# A nanobody against a Serratia tetratricopeptide repeat protein

Target, a tetratricopeptide repeat protein from Serratia: MNLAGHCQAEHGSSPVAECIRQFETAARQGNAQAQLMLARWYQTQPAGEKTALSWLQKAAAQGEPAALALMARRHETGNGVEPSPAIARREYRQSAALGNPQAQRWLAEHSEGTEKLMWYQKAAQVGDVAAQRWLS

Starting nanobody, numbered sequentially: QVQLQESGGGLVQAGGSLRLSCAASGITISTNNMAWYRQTPGKQRERIAIIFRDGRISYVDSVKGRFTISRDDAKNTMYLQMNSLIPEDTAVYYCNLFYIGFLSDEDFWGRGTQVTVSS

Here is the predicted structure of the unmutated complex.
């Protein structure tokens, strides 16, 4: 669930901005999930790119698997960081080891033989549709 | 399968105009934020325009007043109208959709389209 959807779960008079501020407090206190959700939110805000990257880096530094996969994608494409296939591959490996299915699929696509099969099997087990199709 | 396909790039003289298109399949653009980025070799991609799902639009200063982002929800297509082009606008232009899912996030990129502005 993304942050906007989470913050809209409450019907009533509380604005979405108050909900976002509560996540900012948790993120400053080191909550990795809050850091990830803020990174996702700031990515969609005017002039939010640097703030999004800052929170994403903090979440990834704490080993949040989705944040690691997102940082890997940034290094793969050069989005907000210097492009680096080596850093991207390392971050994808960290994320995949922690169970992230997109990182597992990426490794499957960029591996050969037995390793390719192993990573596709792992991604499929947690619901990755592309991995399920490759195995069928 | 999500695919984004850019078109409309090419060579144009300074002062000229181009209109870029990004056709999306496998995902609905009206329920997602979409953006145009550009990149010169060896440099970071720069987000230059974004259209949010609620219709809000933002530009970087270097393109304000010259570029217009828009979308056609019926055609599932985003556009970038580029006017008053200058050689500094020369870059590969990328269509981007950042999908936020419950289990994972994923950004989708087109292959890019080259825009070259000659003086």
């Amino acid at each position: 669930m993304n942050l906007a959807g989470h913050c809209q779960a409450e019907h009533g008079s509380s604005p979405v901005a108050e909900c976002i501020r509560q996540f900012e407090t948790a993120a400053r206190q080191g909550n990795a999930q809050a850091q990830l959700m803020l990174a996702r939110w700031y990515q969609t805000q005017p002039a939010g790119e640097k703030t999004a990257l800052s929170w994403l880096q903090k979440a990834a530094a704490q080993g949040e698997p989705a944040a690691l996969a997102l940082m890997a994608r940034r290094h793969e494409t050069g989005n907000g960081v210097e492009p680096s296939p080596a850093i991207a591959r390392r971050e994808y490996r960290q994320s995949a080891a922690l169970g992230n299915p997109q990182a597992q699929r990426w490794l499957a696509e960029h591996s050969e033989g037995t390793e390719k099969l192993m990573w596709y099997q792992k991604a499929a087990q947690v619901g990755d549709v592309a991995a399920q199709r490759w195995l069928s | 399968q999500v695919q984004l396909q850019e078109s409309g790039g090419g060579l144009v003289q300074a002062g000229g105009s181009l209109r870029l298109s990004c056709a999306a399949s496998g995902i609905t653009i009206s329920t997602n934020n979409m953006a145009w980025y550009r990149q010169t070799p060896g440099k970071q991609r720069e987000r230059i325009a974004i259209i949010f799902r609620d219709g809000r639009i933002s530009y970087v200063d270097s393109v304000k007043g010259r570029f217009t982002i828009s979308r056609d929800d019926a055609k599932n297509t985003m556009y970038l109208q580029m006017n008053s082009l200058i050689p500094e606008d020369t870059a590969v232009y990328y269509c981007n959709l950042f999908y936020i899912g419950f289990l994972s996030d994923e950004d989708f990129w087109g292959r890019g389209t080259q825009v070259t502005v000659s003086s």

All structures and binding changes described here come from computer prediction, not from laboratory experiments.

## CDR3 and CDR2

Design 1 makes three swaps in the binder's CDR3: F98W, I100D and S104D. The old residues have no assignable contacts, because the starting nanobody has no reliable pose on the target. Predicted binding is reduced. The variant also fails to settle, so contacts offer no explanation.

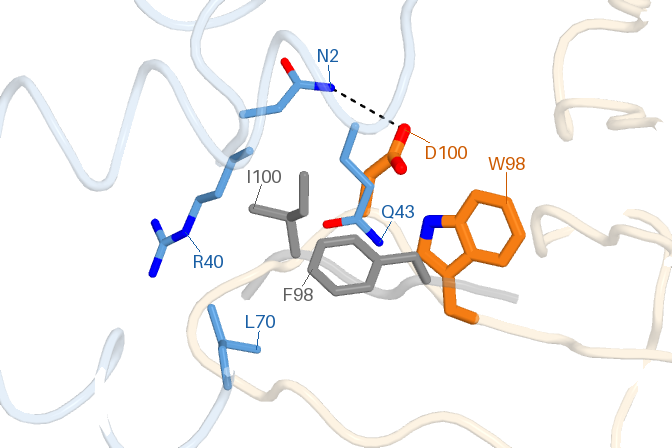
I100D and F98W near target N2, R40, Q43 and L70, with old side chains gray, new ones orange and target residues blue. The close-ups each come from a single predicted structure, whose polar contacts are dashed; the text counts only contacts that most of the models share.

Design 2 combines I100D and S104D with F52N in CDR2, again from the unsettled start. Predicted binding is greatly improved, making this the current lead. N52 hydrogen-bonds to the backbone of target T44, while D100 hydrogen-bonds to target N2 and packs against N2, R40 and T44. D104 has no steady partner. Small polar groups plausibly suit this polar surface better than the hydrophobic originals, though the swaps cannot be credited separately here.

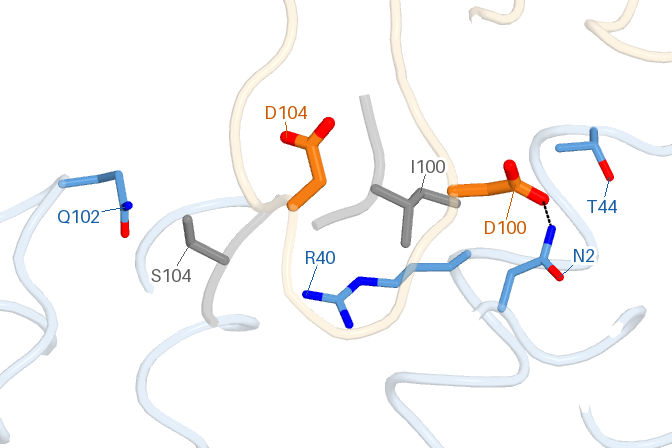
I100D and S104D with target N2, R40, T44 and Q102.

Design 3 tries I50T in CDR2, where the isoleucine only grazes target Q43 and T44. Predicted binding is sharply reduced, and no dependable pose remains. Such light contact hardly explains this; I50 may instead support neighboring binder residues.

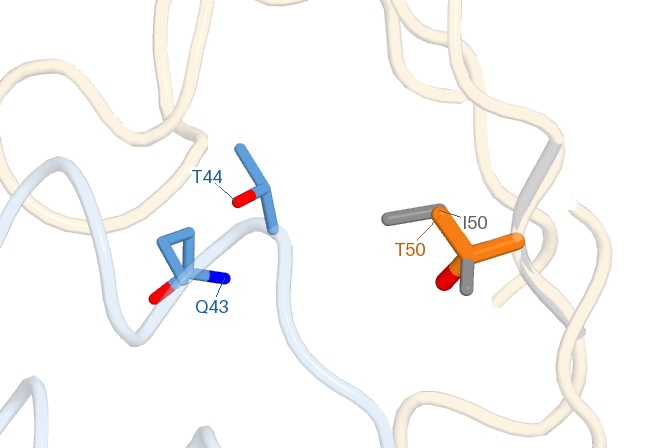
I50T laid onto the earlier design's pose, beside target Q43 and T44.

Design 4 pairs N52F with D100L, replacing the side chains that hydrogen-bond to target T44 and N2. The result is greatly reduced predicted binding, with no settled pose. Neither hydrophobic replacement can make those bonds, a likely cause, although their shares are unknown.

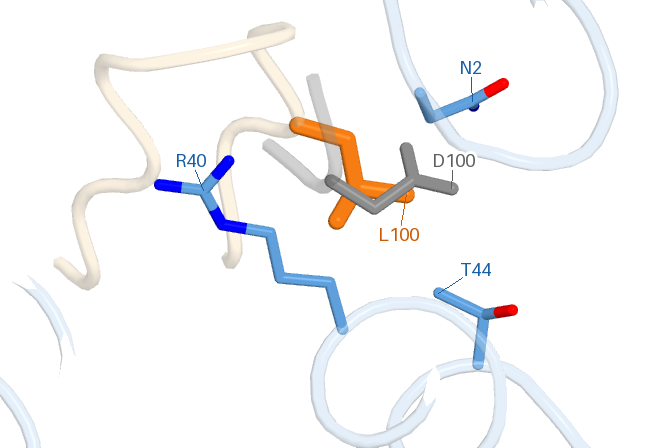
D100L with target N2, R40 and T44.

## CDR3 and the target's N-terminus

Design 5 makes the swap F102Y. The phenylalanine packs against target M1, N2, L3, H6 and M37, and its backbone hydrogen-bonds to M1 and R40. Predicted binding is improved, and this design becomes the current lead. Y102 packs against M1 and R40 and keeps the backbone bond to R40, while binder R45 and G101 lose bonds to the target. The diminished contacts do not explain the gain.

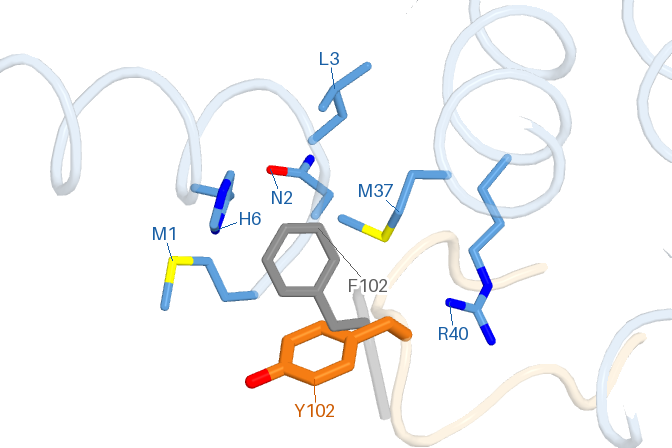
F102Y with target M1, N2, L3, H6, M37 and R40.

Design 6 combines F98R with Y102F. Binder F98 rests on target Q43 and T44, and Y102 on M1 and R40. Predicted binding is strongly reduced, and the pose becomes uncertain. Since F102 supported a pose earlier, suspicion falls on the arginine, whose charge may be unwelcome near target R40.

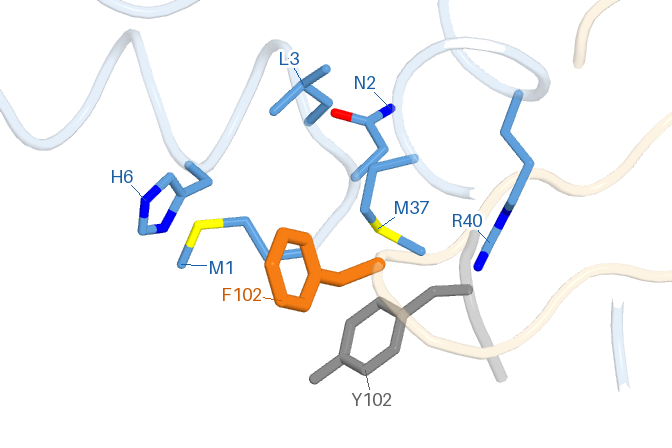
Y102F with target M1, N2, L3, H6, M37 and R40.

## The surface around target Q43, T44 and P46

Design 7 brings R53S and S58F to CDR2, where R53 brushes target N2 and S58 lies against target P46. With predicted binding improved, both swaps enter the current lead. S53 has no steady contact, while F58 packs on P46, probably helpfully, since aromatic rings stack well on proline. Binder N52 gains packing on target T44, and binder R45 gains contacts with T77 and G78, although binder Y37 loses its bond to Q43.

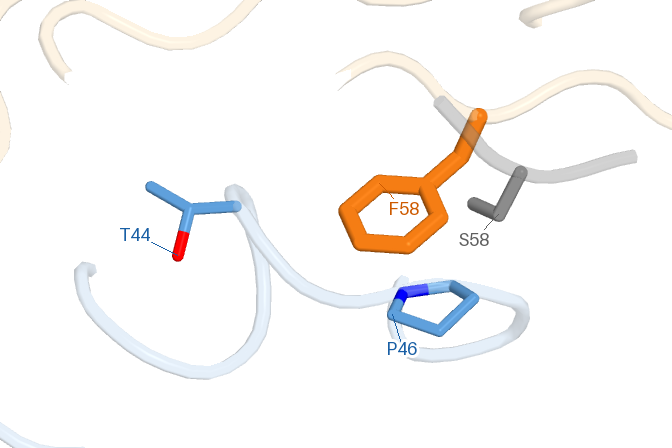
S58F with target T44 and P46.

Design 8 carries F58S, F98W and D107G. F58 covers target P46, and F98 covers Q43 and T44. D107 forms a salt bridge with target R40, hydrogen-bonds to Q43 and bonds through its backbone to R73. Predicted binding is essentially unchanged, so the current lead stays. W98 still meets Q43 and T44, but S58 and G107 have no steady partners. The pose shifts, and new bonds from binder Q39 and R45 to the backbone of target T77 and G80 may offset the losses.

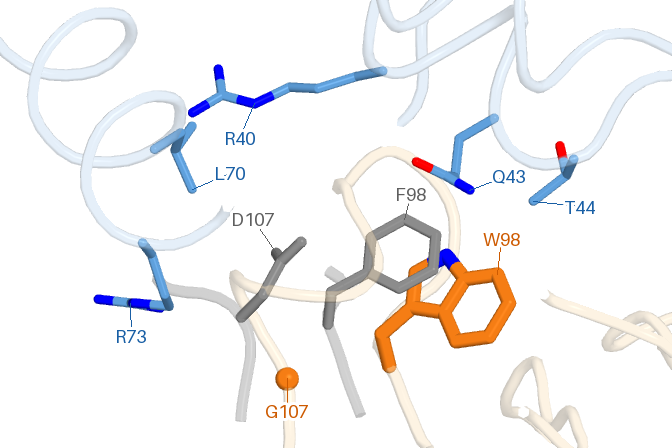
F98W and D107G with target R40, Q43, T44, L70 and R73.

Design 9 joins N52F, F58S and F98R, altering the residues that touch target T44, P46 and Q43. Predicted binding is heavily reduced, and the binder finds no reliable position. Both designs containing R98 lose their pose, but neither isolates that swap.

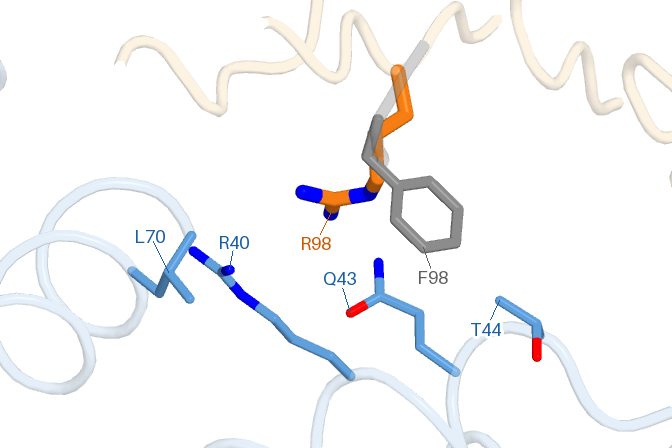
F98R with target R40, Q43, T44 and L70.

Design 10 tests F58S alone, removing the ring that lies on target P46. Here predicted binding is reduced. Serine still reaches P46, but binder N52 stops packing on T44, and binder Y99 loses target N2 and R40. The ring's broader face probably matters, which suggests that S58F contributed to the gain in design 7.

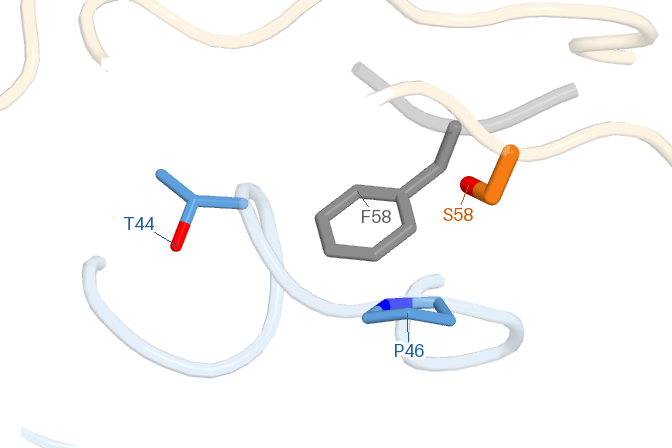
F58S with target T44 and P46.

Design 11 tests F98W alone, enlarging the ring over target Q43 and T44. Predicted binding is greatly reduced. Tryptophan touches the same residues, but binder Y99 loses N2 and R40, and binder D100 loses T44. The extra bulk may displace CDR3, at a cost that new salt bridges from binder D105 and D107 do not repay.

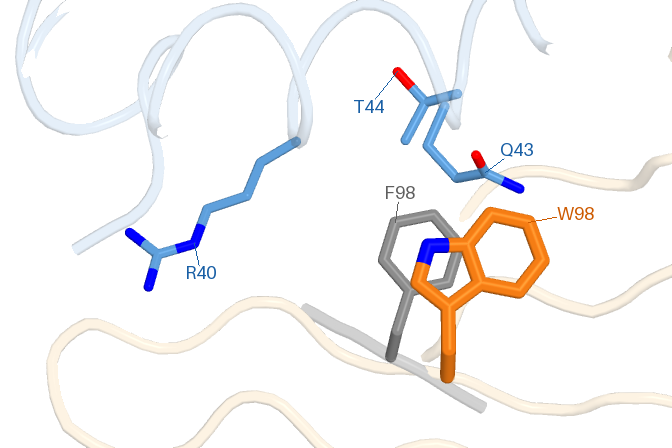
F98W with target R40, Q43 and T44.

Design 12 isolates N52F, replacing the asparagine that packs on target T44 and bonds to its backbone. Sharply reduced predicted binding follows. F52 spreads across target T44, Q45 and P46 but cannot make the hydrogen bond, and binder F98 loses T44. A well-placed polar bond appears to be worth more here than wider packing.

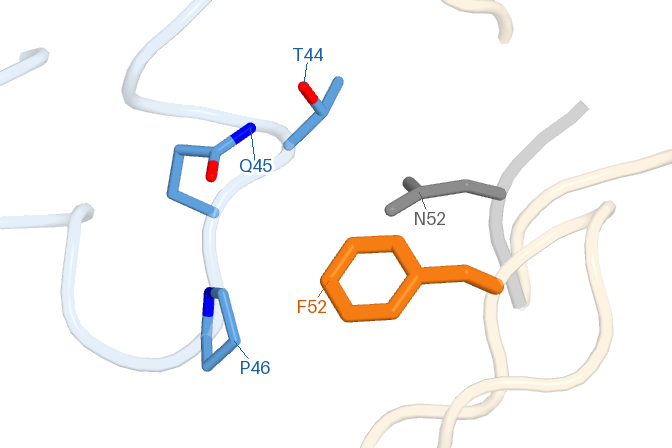
N52F with target T44, Q45 and P46.

Design 13 couples F58S with F98W, changing the rings on target P46 and on Q43 and T44. Predicted binding is greatly reduced. Both new residues reach the same partners, but the pose shifts and binder R45 loses target T77 and G78. The result fits the cost of each swap alone.

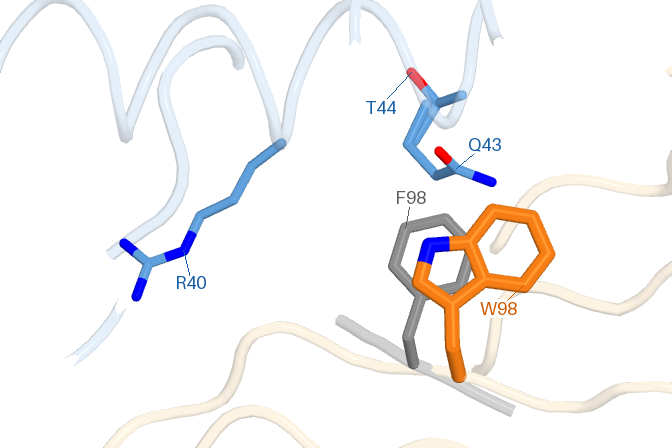
F98W with target R40, Q43 and T44.

## CDR3 around target R40

Design 14 pairs F58S with D107G, replacing the ring on target P46 and the aspartate that engages R40, Q43 and R73. Predicted binding is about unchanged, and the current lead stands. Neither new residue holds a steady contact, and the pose shifts toward the bonds with target T77 and G80 seen in design 8. Because F58S alone is costly, glycine seems to compensate, perhaps by letting CDR3 rearrange.

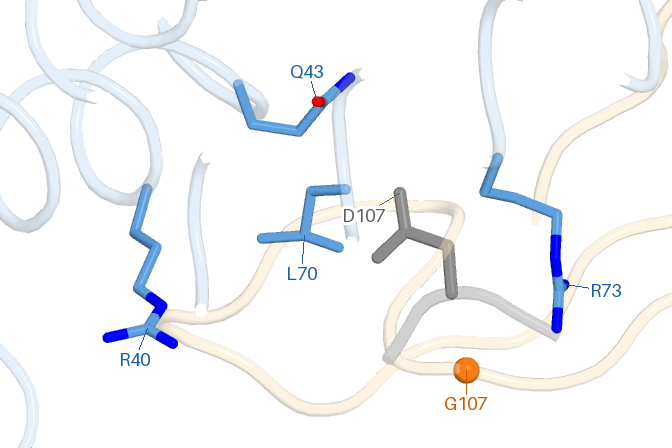
D107G with target R40, Q43, L70 and R73.

Design 15 combines N52F, Y102F and D104S. In the current lead, N52 bonds to target T44, Y102 shares a backbone bond with M1 and packs on M37, and D104's backbone bonds to R40. Predicted binding is strongly reduced. F52 and F102 both pack more widely, but S104 has no steady partner and binder D100 loses its bond to target N2. N52F alone causes a large loss, so the other swaps' effects remain unclear.

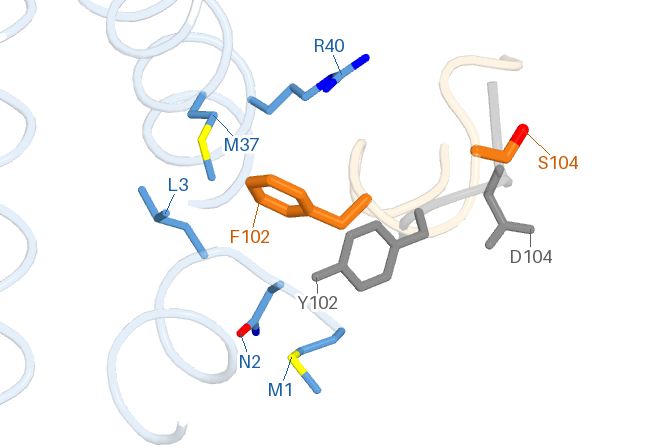
Y102F and D104S, with the old binder laid onto the new pose, near target M1, N2, L3, M37 and R40.

Design 16 introduces Y99H. The tyrosine packs on target N2, and its backbone hydrogen-bonds to R40. This leaves predicted binding reduced. Histidine keeps the backbone bond but loses N2, probably because its smaller ring falls short.

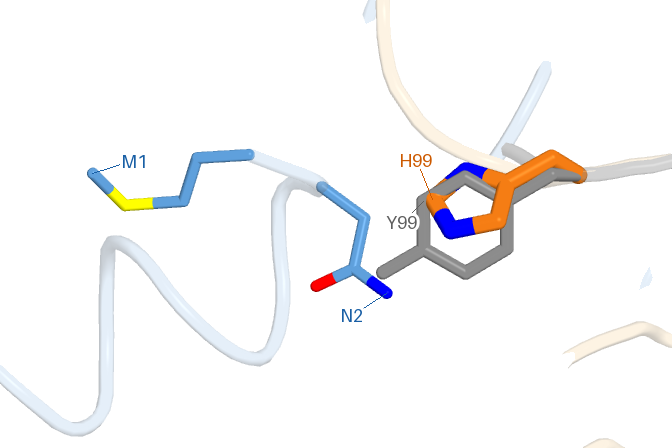
Y99H with target M1 and N2.

Design 17 makes F98W and D107G, where F98 contacts target Q43 and T44 and D107 holds R40, Q43 and R73. Predicted binding is roughly unchanged, and the swaps are not kept. W98 retains both partners, G107 has none, and the pose shifts much as in designs 8 and 14. Set against design 11, this suggests that glycine allows an arrangement that tolerates tryptophan.

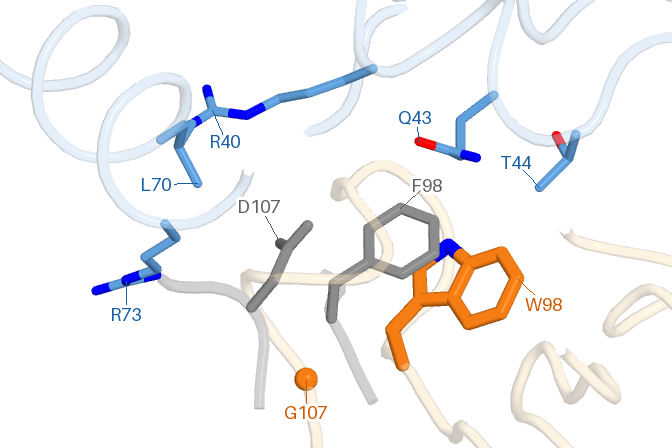
F98W and D107G with target R40, Q43, T44, L70 and R73.

Design 18 tries F98L, replacing the ring on target Q43 and T44 with a smaller, branched side chain. Predicted binding is greatly reduced. Leucine reaches only Q43; binder N52 stops packing on T44, and binder Y99 and D100 lose contacts with N2. With D107 present, phenylalanine appears to have the size and shape that keep these neighbors seated.

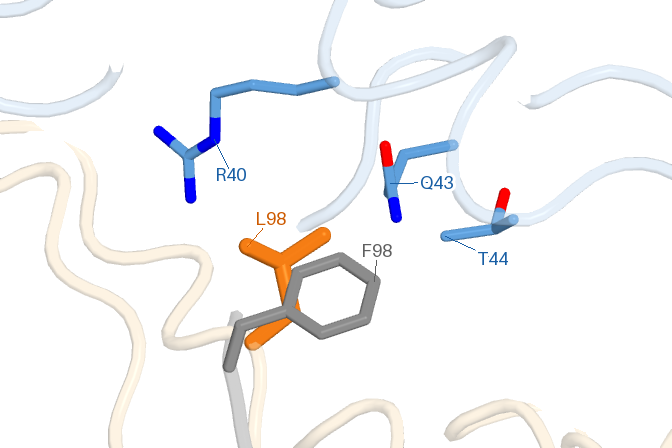
F98L with target R40, Q43 and T44.

## The whole interface

Design 7 is the best overall, carrying F52N, R53S, S58F, I100D, F102Y and S104D. Its predicted binding is greatly improved over the start, and its modelled interface is confident.

Its sequence: QVQLQESGGGLVQAGGSLRLSCAASGITISTNNMAWYRQTPGKQRERIAIINSDGRIFYVDSVKGRFTISRDDAKNTMYLQMNSLIPEDTAVYYCNLFYDGYLDDEDFWGRGTQVTVSS

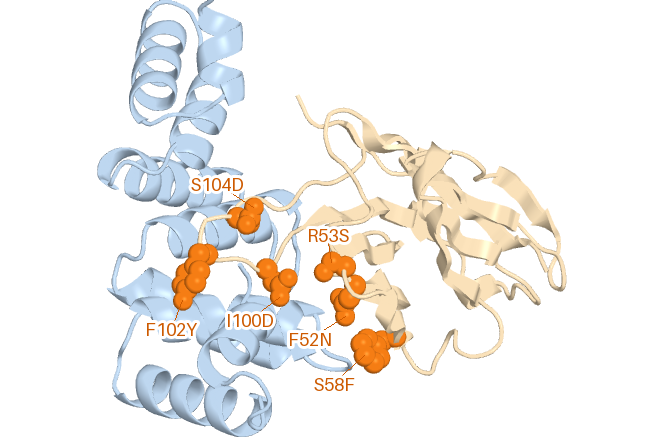
The final complex, with the target pale blue, the binder pale orange and side chains that differ from the start as orange spheres.

The predictions favor a binder that surrounds target Q43, T44 and P46, with a small hydrogen-bonding asparagine at 52, an aromatic ring at 58 and phenylalanine at 98, while keeping I50. Toward the target's N-terminus, they favor tyrosines at 99 and 102 and a polar residue such as aspartate at 100, although D100 is never tested alone.

An acidic CDR3 stretch complements the target's arginines and amides: D105 bonds to target N100 and Q102, E106 pairs with R105, and D107 with R40. The untested framework contributes too, with binder Y37 and R47 engaging target E49, and binder Q44, R45 and W109 lying along target residues 77 to 81.

The predictions disfavor threonine at 50, phenylalanine at 52, histidine at 99, and leucine and probably arginine at 98. Serine at 58 and tryptophan at 98 are tolerated only alongside glycine at 107, in a shifted pose that brings no predicted gain.